The target was the bacterial molybdopterin synthase sulfur carrier subunit. The site comprised a β-sheet face, neighbouring loops and the C-terminal tail.

Target sequence: MTTATATIRVRLFARYAELVGRAEAAVSVSLPATVDDVVRRLRDEFPGARELPERPLAAVNLRQVKLDTRVKDGDEVALLPPIAGG

Starting antibody Fv: VH: EVQLVESGAEVKKPGASVKVSCKASGYTSSISLMHWVRQAPGQRLEWMGWINPNFGDTKYSQKFQDRVTITRDTSASTAYMELSSLRSEDTAIYYCARQDLILFYDSGRMQLRGESYWGQGTLVTVSS VL: QSALTQPASVSGSPGQSITISCTGTSSDFGGSDSVSWFQQHPGKAPKLMLYDNSKRASGVSSRFSGSKSGNTASLTISGLQAEDEADYYCSSADDDYHEVFGGGTKLTVL

Computed backbone of the complex, before any changes:
Amino acid sequence: MTTATATIRVRLFARYAELVGRAEAAVSVSLPATVDDVVRRLRDEFPGARELPERPLAAVNLRQVKLDTRVKDGDEVALLPPIAGG
Amino acid sequence: EVQLVESGAEVKKPGASVKVSCKASGYTSSISLMHWVRQAPGQRLEWMGWINPNFGDTKYSQKFQDRVTITRDTSASTAYMELSSLRSEDTAIYYCARQDLILFYDSGRMQLRGESYWGQGTLVTVSS
Amino acid sequence: QSALTQPASVSGSPGQSITISCTGTSSDFGGSDSVSWFQQHPGKAPKLMLYDNSKRASGVSSRFSGSKSGNTASLTISGLQAEDEADYYCSSADDDYHEVFGGGTKLTVL
């Protein structure tokens, strides 16, 4: 079995979109890959992304995940600032 | 709609511990944090910590980190806050508060909104 | 524990507009650069009014609006009504994802 490359869509909200300079991005990762790998690629491609928190809250396809969660081709990763308090 | 119901009022002596429960019912979000916030009589809101009920990870206020433990029981949809080594200044109403981040598609585009739900509060009285 | 700075009290007459400020450090806002506002009537739990600086929570009147510029957030209540008399708290997530509350503002409607 050979490793494949996946294109992961990244959705950004509020401050995170401001830091990256866009609300949506796409990054390529070599599989197997995690959400951490997606965030690292985002930081490599977008200078403002280096100011994202080290461990942002994340979701894959609307479901909250830990950063070590595996991704697959076509997944949409959301990075979530804590925009509502409690 | 999410509803949070806390355990009943407690009277404690100095040096004891108290454990307050917070049961969630109703509609739930895929992304949530359960906060614990207290309020002494006539005083401001004071944040104690939060737990992610899905993963069990926590954050604690620096003021309380040595005395507070926040836990959850996912099968019972219940979070707990335990405060040890109680003092008279710990007399307060203790709230659980749920922070929900709701992701959804609108016209094919992922959107985010927030919700906040609070328990009714649990009075803990610490007296000799 | 860090706290956001709010005025201790504000007052206004029915029909007027009032603004409550909330000031912190860059670190106090570092989690999301977002401020939430809570209303608390005596004897009641707080209720979320605004989040993400300017978004109204479900069921909140359009009389409530908010903004943030730099390290100062504002809650504005227009068309002030008697039931608006309450305590108001701002909050934010800091760099470590700790929640930071303001000291609270008592709004009196005269």

All structures were computed, so every binding effect is a prediction rather than a measurement. The prefixes H: and L: mark the antibody's heavy and light chains, each numbered sequentially; unprefixed residues belong to the target.

## Trial 1

The replacement L:p.Ser34Leu altered a CDR-L1 serine with no persistent target contact. Predicted binding came out about equal to that of the starting Fv, which remained the working design. The leucine lay against Ala14 and Pro81, but L:Phe101 left Gly86, possibly offsetting the gain.

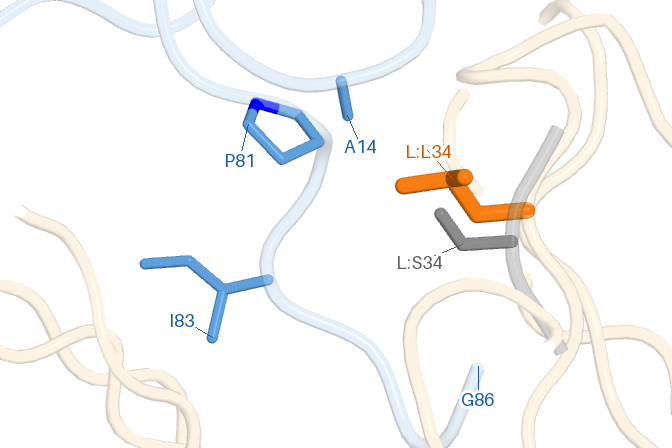
L:p.Ser34Leu, with the old side chain gray, the new one orange, and target Ala14, Pro81, Ile83 and Gly86 blue. Only one of the repeated predictions is pictured each time, with dashes for its possible hydrogen bonds; the text counts only contacts that most of the models share.

## Trial 2

H:p.Leu103His and H:p.Tyr105Phe were combined in CDR-H3. The leucine had covered Phe13, Leu62 and Leu80; the tyrosine had touched Leu62 and hydrogen-bonded to Glu76. Predicted binding fell sharply. No reliable pose emerged, perhaps reflecting a polar ring on a hydrophobic patch, the missing hydroxyl, or both.

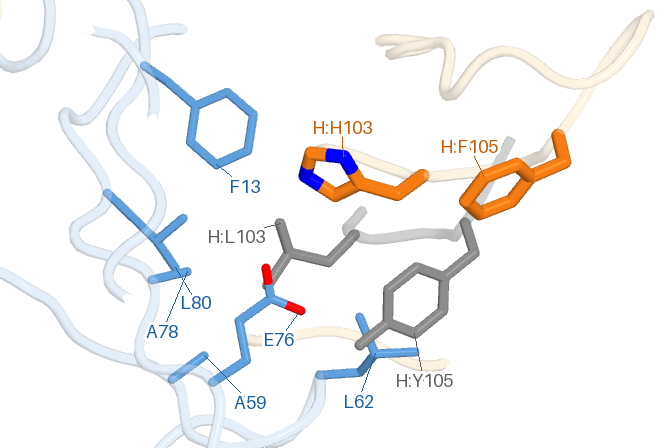
H:p.Leu103His and H:p.Tyr105Phe overlaid on the earlier pose, with Phe13, Leu62, Glu76 and Leu80.

## Trial 3

H:p.Met110Pro replaced a CDR-H3 methionine that contacted Arg11, Phe13, Leu62 and Glu76, its backbone hydrogen-bonding to Arg11. The variant showed a large loss in computed affinity. It could not be placed confidently; proline probably distorted the loop and covered too little surface.

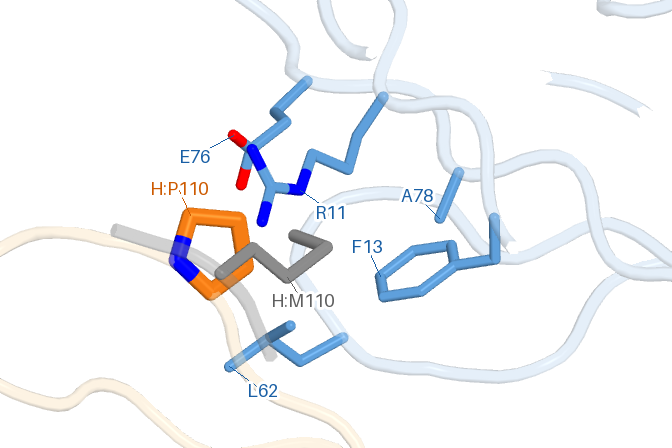
H:p.Met110Pro with Arg11, Phe13, Leu62 and Glu76.

## Trial 4

H:p.Tyr105Trp enlarged the ring that met Leu62 and hydrogen-bonded to Glu76. Modelling indicated a weaker interface. Tryptophan touched both residues without that bond, and its bulk may explain why H:Met110 stopped packing against Arg11 and Phe13.

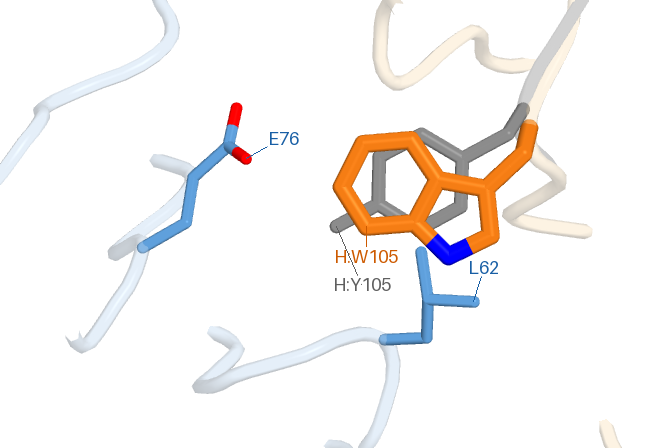
H:p.Tyr105Trp with Leu62 and Glu76.

## Trial 5

H:p.Tyr105Phe, deleting the hydroxyl bonded to Glu76, accompanied H:p.Arg109Asn in CDR-H3. The arginine had formed a salt bridge with Glu24 while lying near the similarly charged Arg11. Predicted binding came out far weaker than for the working design. No dependable pose resulted, and the loss of either polar link could have been responsible.

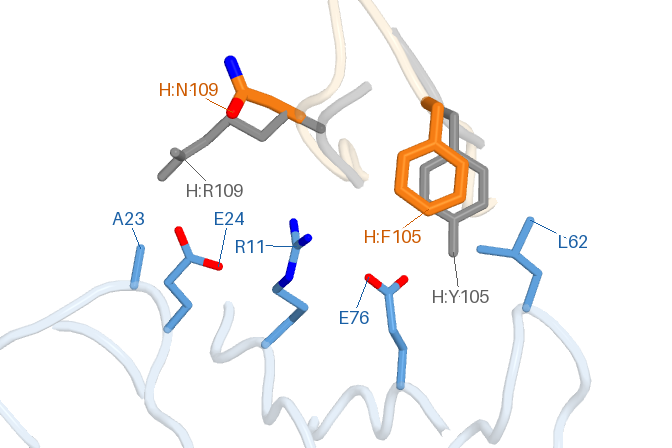
H:p.Tyr105Phe and H:p.Arg109Asn with Arg11, Glu24, Leu62 and Glu76.

## Trial 6

L:p.Tyr51Phe and L:p.Asp52Ala changed a framework tyrosine without stable target contact and a CDR-L2 aspartate that grazed Ala14. Computed binding went down. Neither new residue engaged the target, while H:Met110 lost Phe13 and L:Phe101 lost Gly86, suggesting an indirect effect.

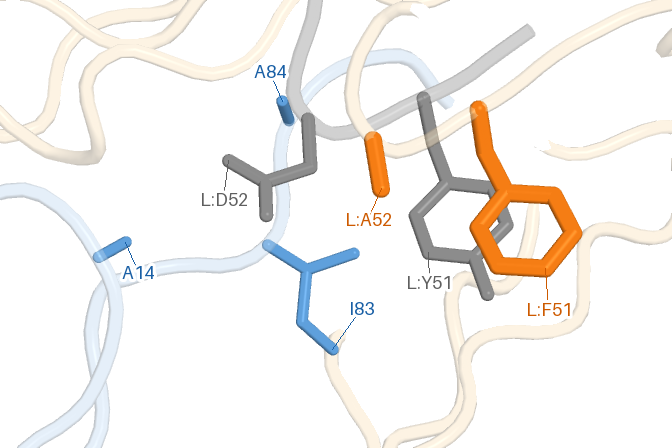
L:p.Tyr51Phe and L:p.Asp52Ala with Ala14, Ile83 and Ala84.

## Trial 7

H:p.Ile31Leu in CDR-H1 was paired with H:p.Ser116His in CDR-H3. The isoleucine had rested on Gln64 and Leu80; the serine had no lasting target partner. The variant lost predicted affinity. Leucine kept both contacts, histidine brushed Gly86, and L:Phe101 left that glycine. Crowding near the tail was possible, although neither replacement was tested alone.

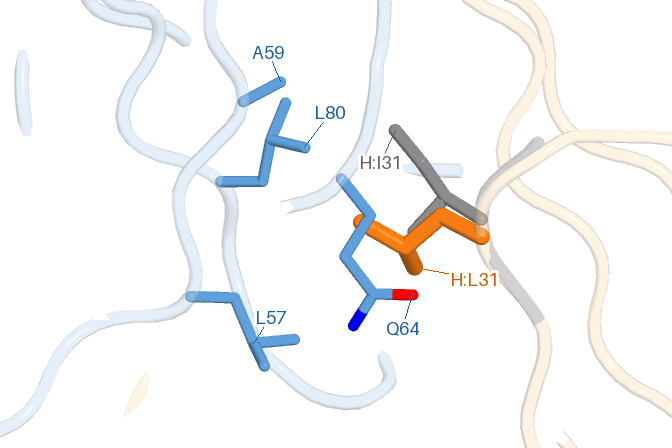
H:p.Ile31Leu with Leu57, Gln64 and Leu80.

## Trial 8

H:p.Phe55Leu removed a CDR-H2 ring spanning Gln64, Val65 and Lys66. The modelled interface weakened. Leucine reached Gln64 and Lys66 but not Val65, suggesting that this loop suited a broader, flatter side chain.

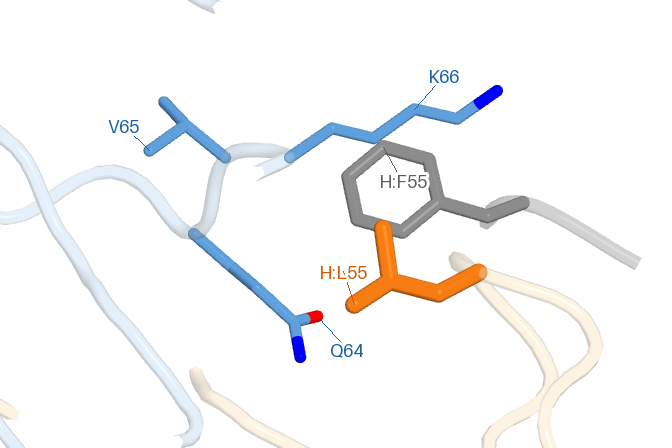
H:p.Phe55Leu with Gln64, Val65 and Lys66.

## Trial 9

H:p.Phe104Leu changed a CDR-H3 residue in marginal contact with Leu62. Predicted binding came out weaker. Leucine made no sustained target contact, and L:Phe101 lost Gly86. These small differences explained little; the ring may have supported the loop's shape.

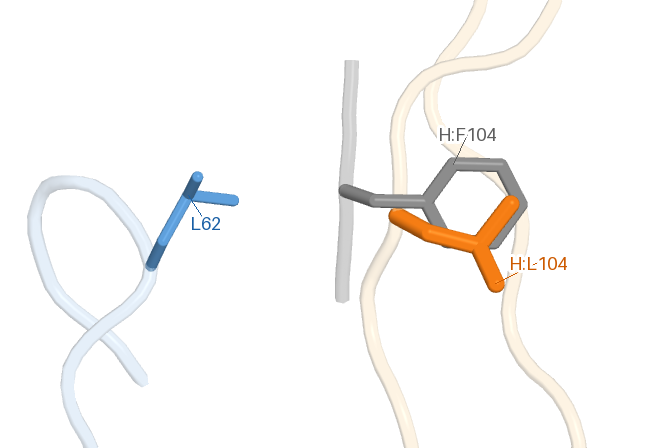
H:p.Phe104Leu with Leu62.

## Trial 10

H:p.Arg109Tyr replaced the arginine paired with Glu24 and close to Arg11. Computed binding dropped relative to the working design. Tyrosine lay against Glu24, but this packing and the relief of charge repulsion apparently did not repay the lost salt bridge.

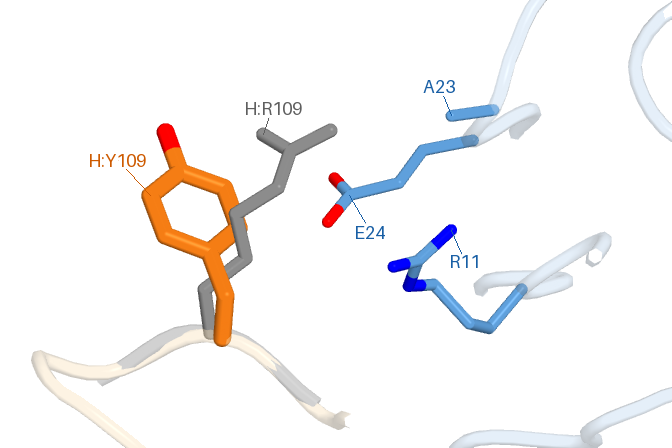
H:p.Arg109Tyr with Arg11, Ala23 and Glu24.

## Trial 11

H:p.Ser116Ile introduced a branched side chain where serine had no regular target contact. The result was a loss in predicted affinity. Isoleucine skimmed Gly85 and Gly86, and H:Asn54 gained a hydrogen bond to Gln64, but L:Ser32 and L:Ala93 both lost Pro82. The added bulk may have displaced the tail.

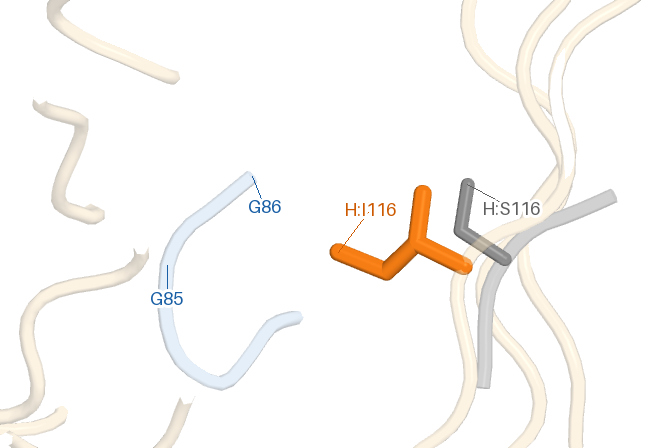
H:p.Ser116Ile with Gly85 and Gly86.

## Trial 12

H:p.Ala97Gly and L:p.Asp52Asn altered a CDR-H3 alanine against Gly86 and the aspartate bordering Ala14. Modelling left interface strength about unchanged, and the pair was not retained. Glycine only grazed Gly86, while asparagine stayed lightly against Ala14. Either both effects were small or they cancelled.

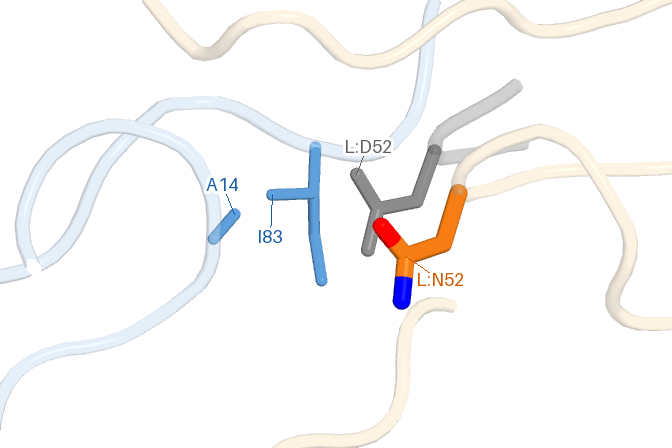
L:p.Asp52Asn with Ala14 and Ile83.

## Trial 13

H:p.Tyr105Phe, now alone, kept the ring that met Leu62 and removed the hydroxyl bonded to Glu76. Predicted binding fell steeply. No trustworthy pose was obtained. The hydrogen bond therefore appeared important, and this replacement could by itself have accounted for trials 2 and 5.

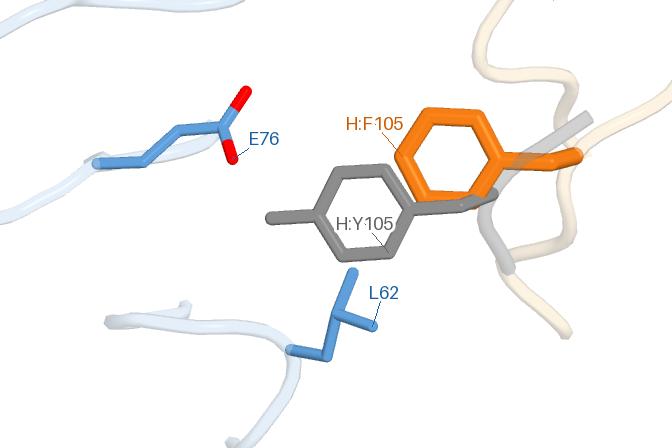
H:p.Tyr105Phe with Leu62 and Glu76.

## Trial 14

L:p.Tyr97Trp enlarged a CDR-L3 ring lying on Pro53, Leu57 and Pro82. The variant gained predicted affinity and became the working design. Tryptophan contacted Leu57, Pro81 and Pro82, while L:Asp95 took over Pro53. Aromatic faces pack well against proline, and the wider indole probably covered the consecutive prolines better.

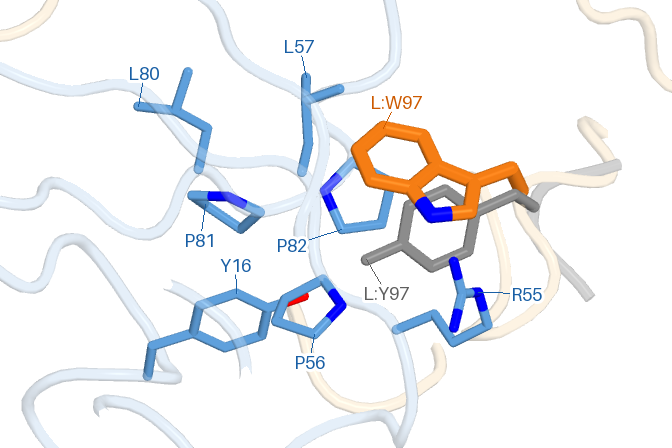
L:p.Tyr97Trp with Leu57, Pro81 and Pro82.

## Trial 15

H:p.Asn52Leu and H:p.Met110Tyr changed a CDR-H2 asparagine just reaching Gln64 and the methionine on Arg11, Phe13, Leu62 and Glu76. The modelled interface was about as strong as before, and neither was kept. Leucine lightly met Leu57 and Gln64. Tyrosine preserved the methionine's packing and hydrogen-bonded to Glu76, but lacked the backbone bond to Arg11. A new salt bridge from H:Asp57 to Lys66 may have balanced packing lost by H:Leu103 and H:Tyr105.

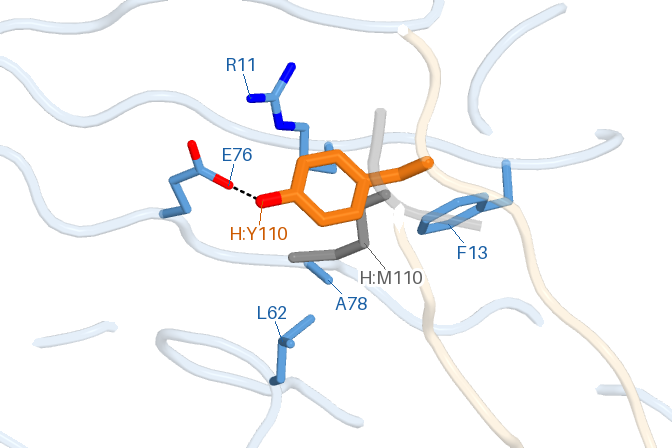
H:p.Met110Tyr with Arg11, Phe13, Leu62 and Glu76.

## Trial 16

H:p.Asn52Thr, beside Gln64, was combined with L:p.Ser32Leu in CDR-L1, where serine touched Pro82 and hydrogen-bonded to its backbone. Predicted binding came out far weaker. The complex could not be modelled with confidence. Leucine's side chain could not supply that bond and may have crowded the prolines, but the threonine could also have contributed.

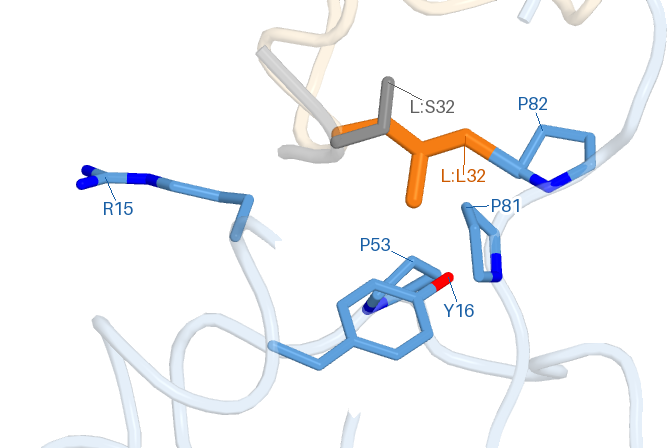
L:p.Ser32Leu with Arg15, Tyr16, Pro81 and Pro82.

## Trial 17

L:p.Phe29Leu and L:p.Glu99Gln replaced a CDR-L1 phenylalanine without persistent target contact and a CDR-L3 glutamate hydrogen-bonded to the Gly86 backbone. Predicted binding rose greatly, and both entered the working design. Leucine remained off the target, while glutamine bonded to the Gly85 backbone. H:Ile31 gained contact with Leu57, H:His35 with Gly85, and L:Ala93 with Ala84. Removing a negative charge near the target's terminal carboxylate plausibly helped, although the two replacements were not separated.

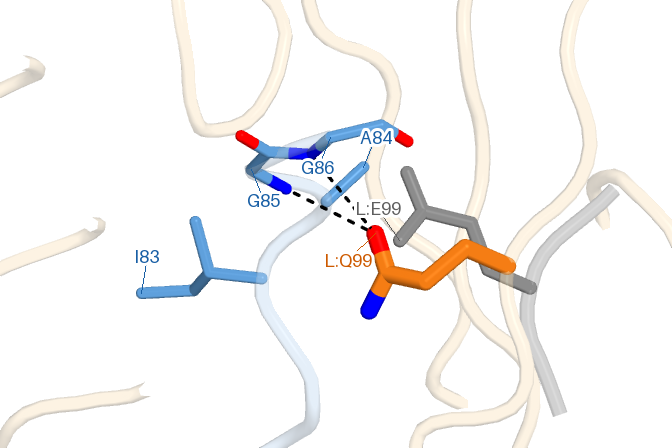
L:p.Glu99Gln with Ile83, Ala84, Gly85 and Gly86.

## Trial 18

L:p.Asp52Asn alone neutralized the aspartate, which now grazed Ala14 and Ile83. The variant showed a loss in computed affinity and was not retained. Asparagine kept both light contacts, so the cause was probably indirect: H:Ile31 lost Leu57, H:Gln99 lost Gly85, and L:Trp97 lost Ile83.

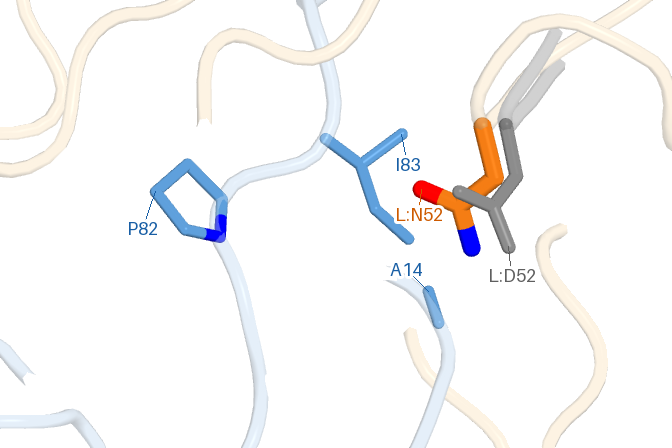
L:p.Asp52Asn with Ala14, Pro82 and Ile83.

## Resulting design and target preferences

The best design carried L:p.Tyr97Trp, L:p.Phe29Leu and L:p.Glu99Gln. Its interface was modelled confidently, and its predicted binding far exceeded that of the starting Fv.

Final sequence: VH: EVQLVESGAEVKKPGASVKVSCKASGYTSSISLMHWVRQAPGQRLEWMGWINPNFGDTKYSQKFQDRVTITRDTSASTAYMELSSLRSEDTAIYYCARQDLILFYDSGRMQLRGESYWGQGTLVTVSS VL: QSALTQPASVSGSPGQSITISCTGTSSDLGGSDSVSWFQQHPGKAPKLMLYDNSKRASGVSSRFSGSKSGNTASLTISGLQAEDEADYYCSSADDDWHQVFGGGTKLTVL

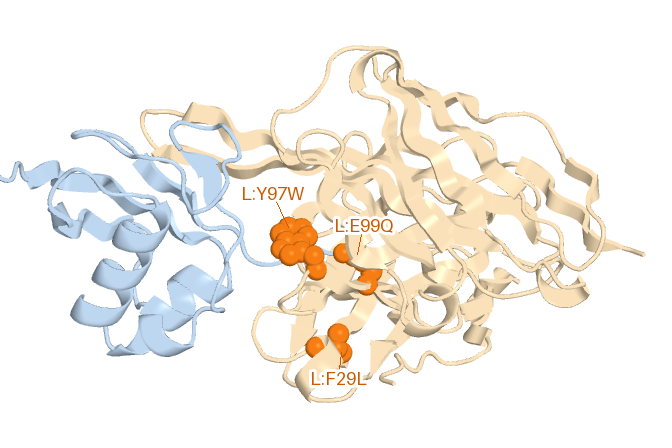
The final complex, with the target pale blue, the binder pale orange, and side chains differing from the start as orange spheres.

On the sheet face, the predictions favored hydrophobic coverage around Phe13, Leu62 and Leu80 by H:Leu103, H:Met110 and H:Leu112, with the H:Tyr105 hydroxyl bonded to Glu76. Tyrosine was tolerated in place of H:Met110 within a paired replacement. Broad aromatics suited the loops: H:Phe55 across Gln64 to Lys66, and L:Trp97 against Leu57, Pro81 and Pro82. The tail backbone was best met by neutral hydrogen-bonding residues, namely H:Gln99, L:Ser34, L:Ser36, L:Ser91 and L:Gln99.

The predictions disfavored phenylalanine or tryptophan for H:Tyr105, proline for H:Met110, leucine for H:Phe55 or H:Phe104, tyrosine for H:Arg109 in the starting Fv, and asparagine for L:Asp52 in the final one. More tentatively, they argued against added bulk at H:Ser116 or L:Ser32 and against negative charge beside the target's C-terminus.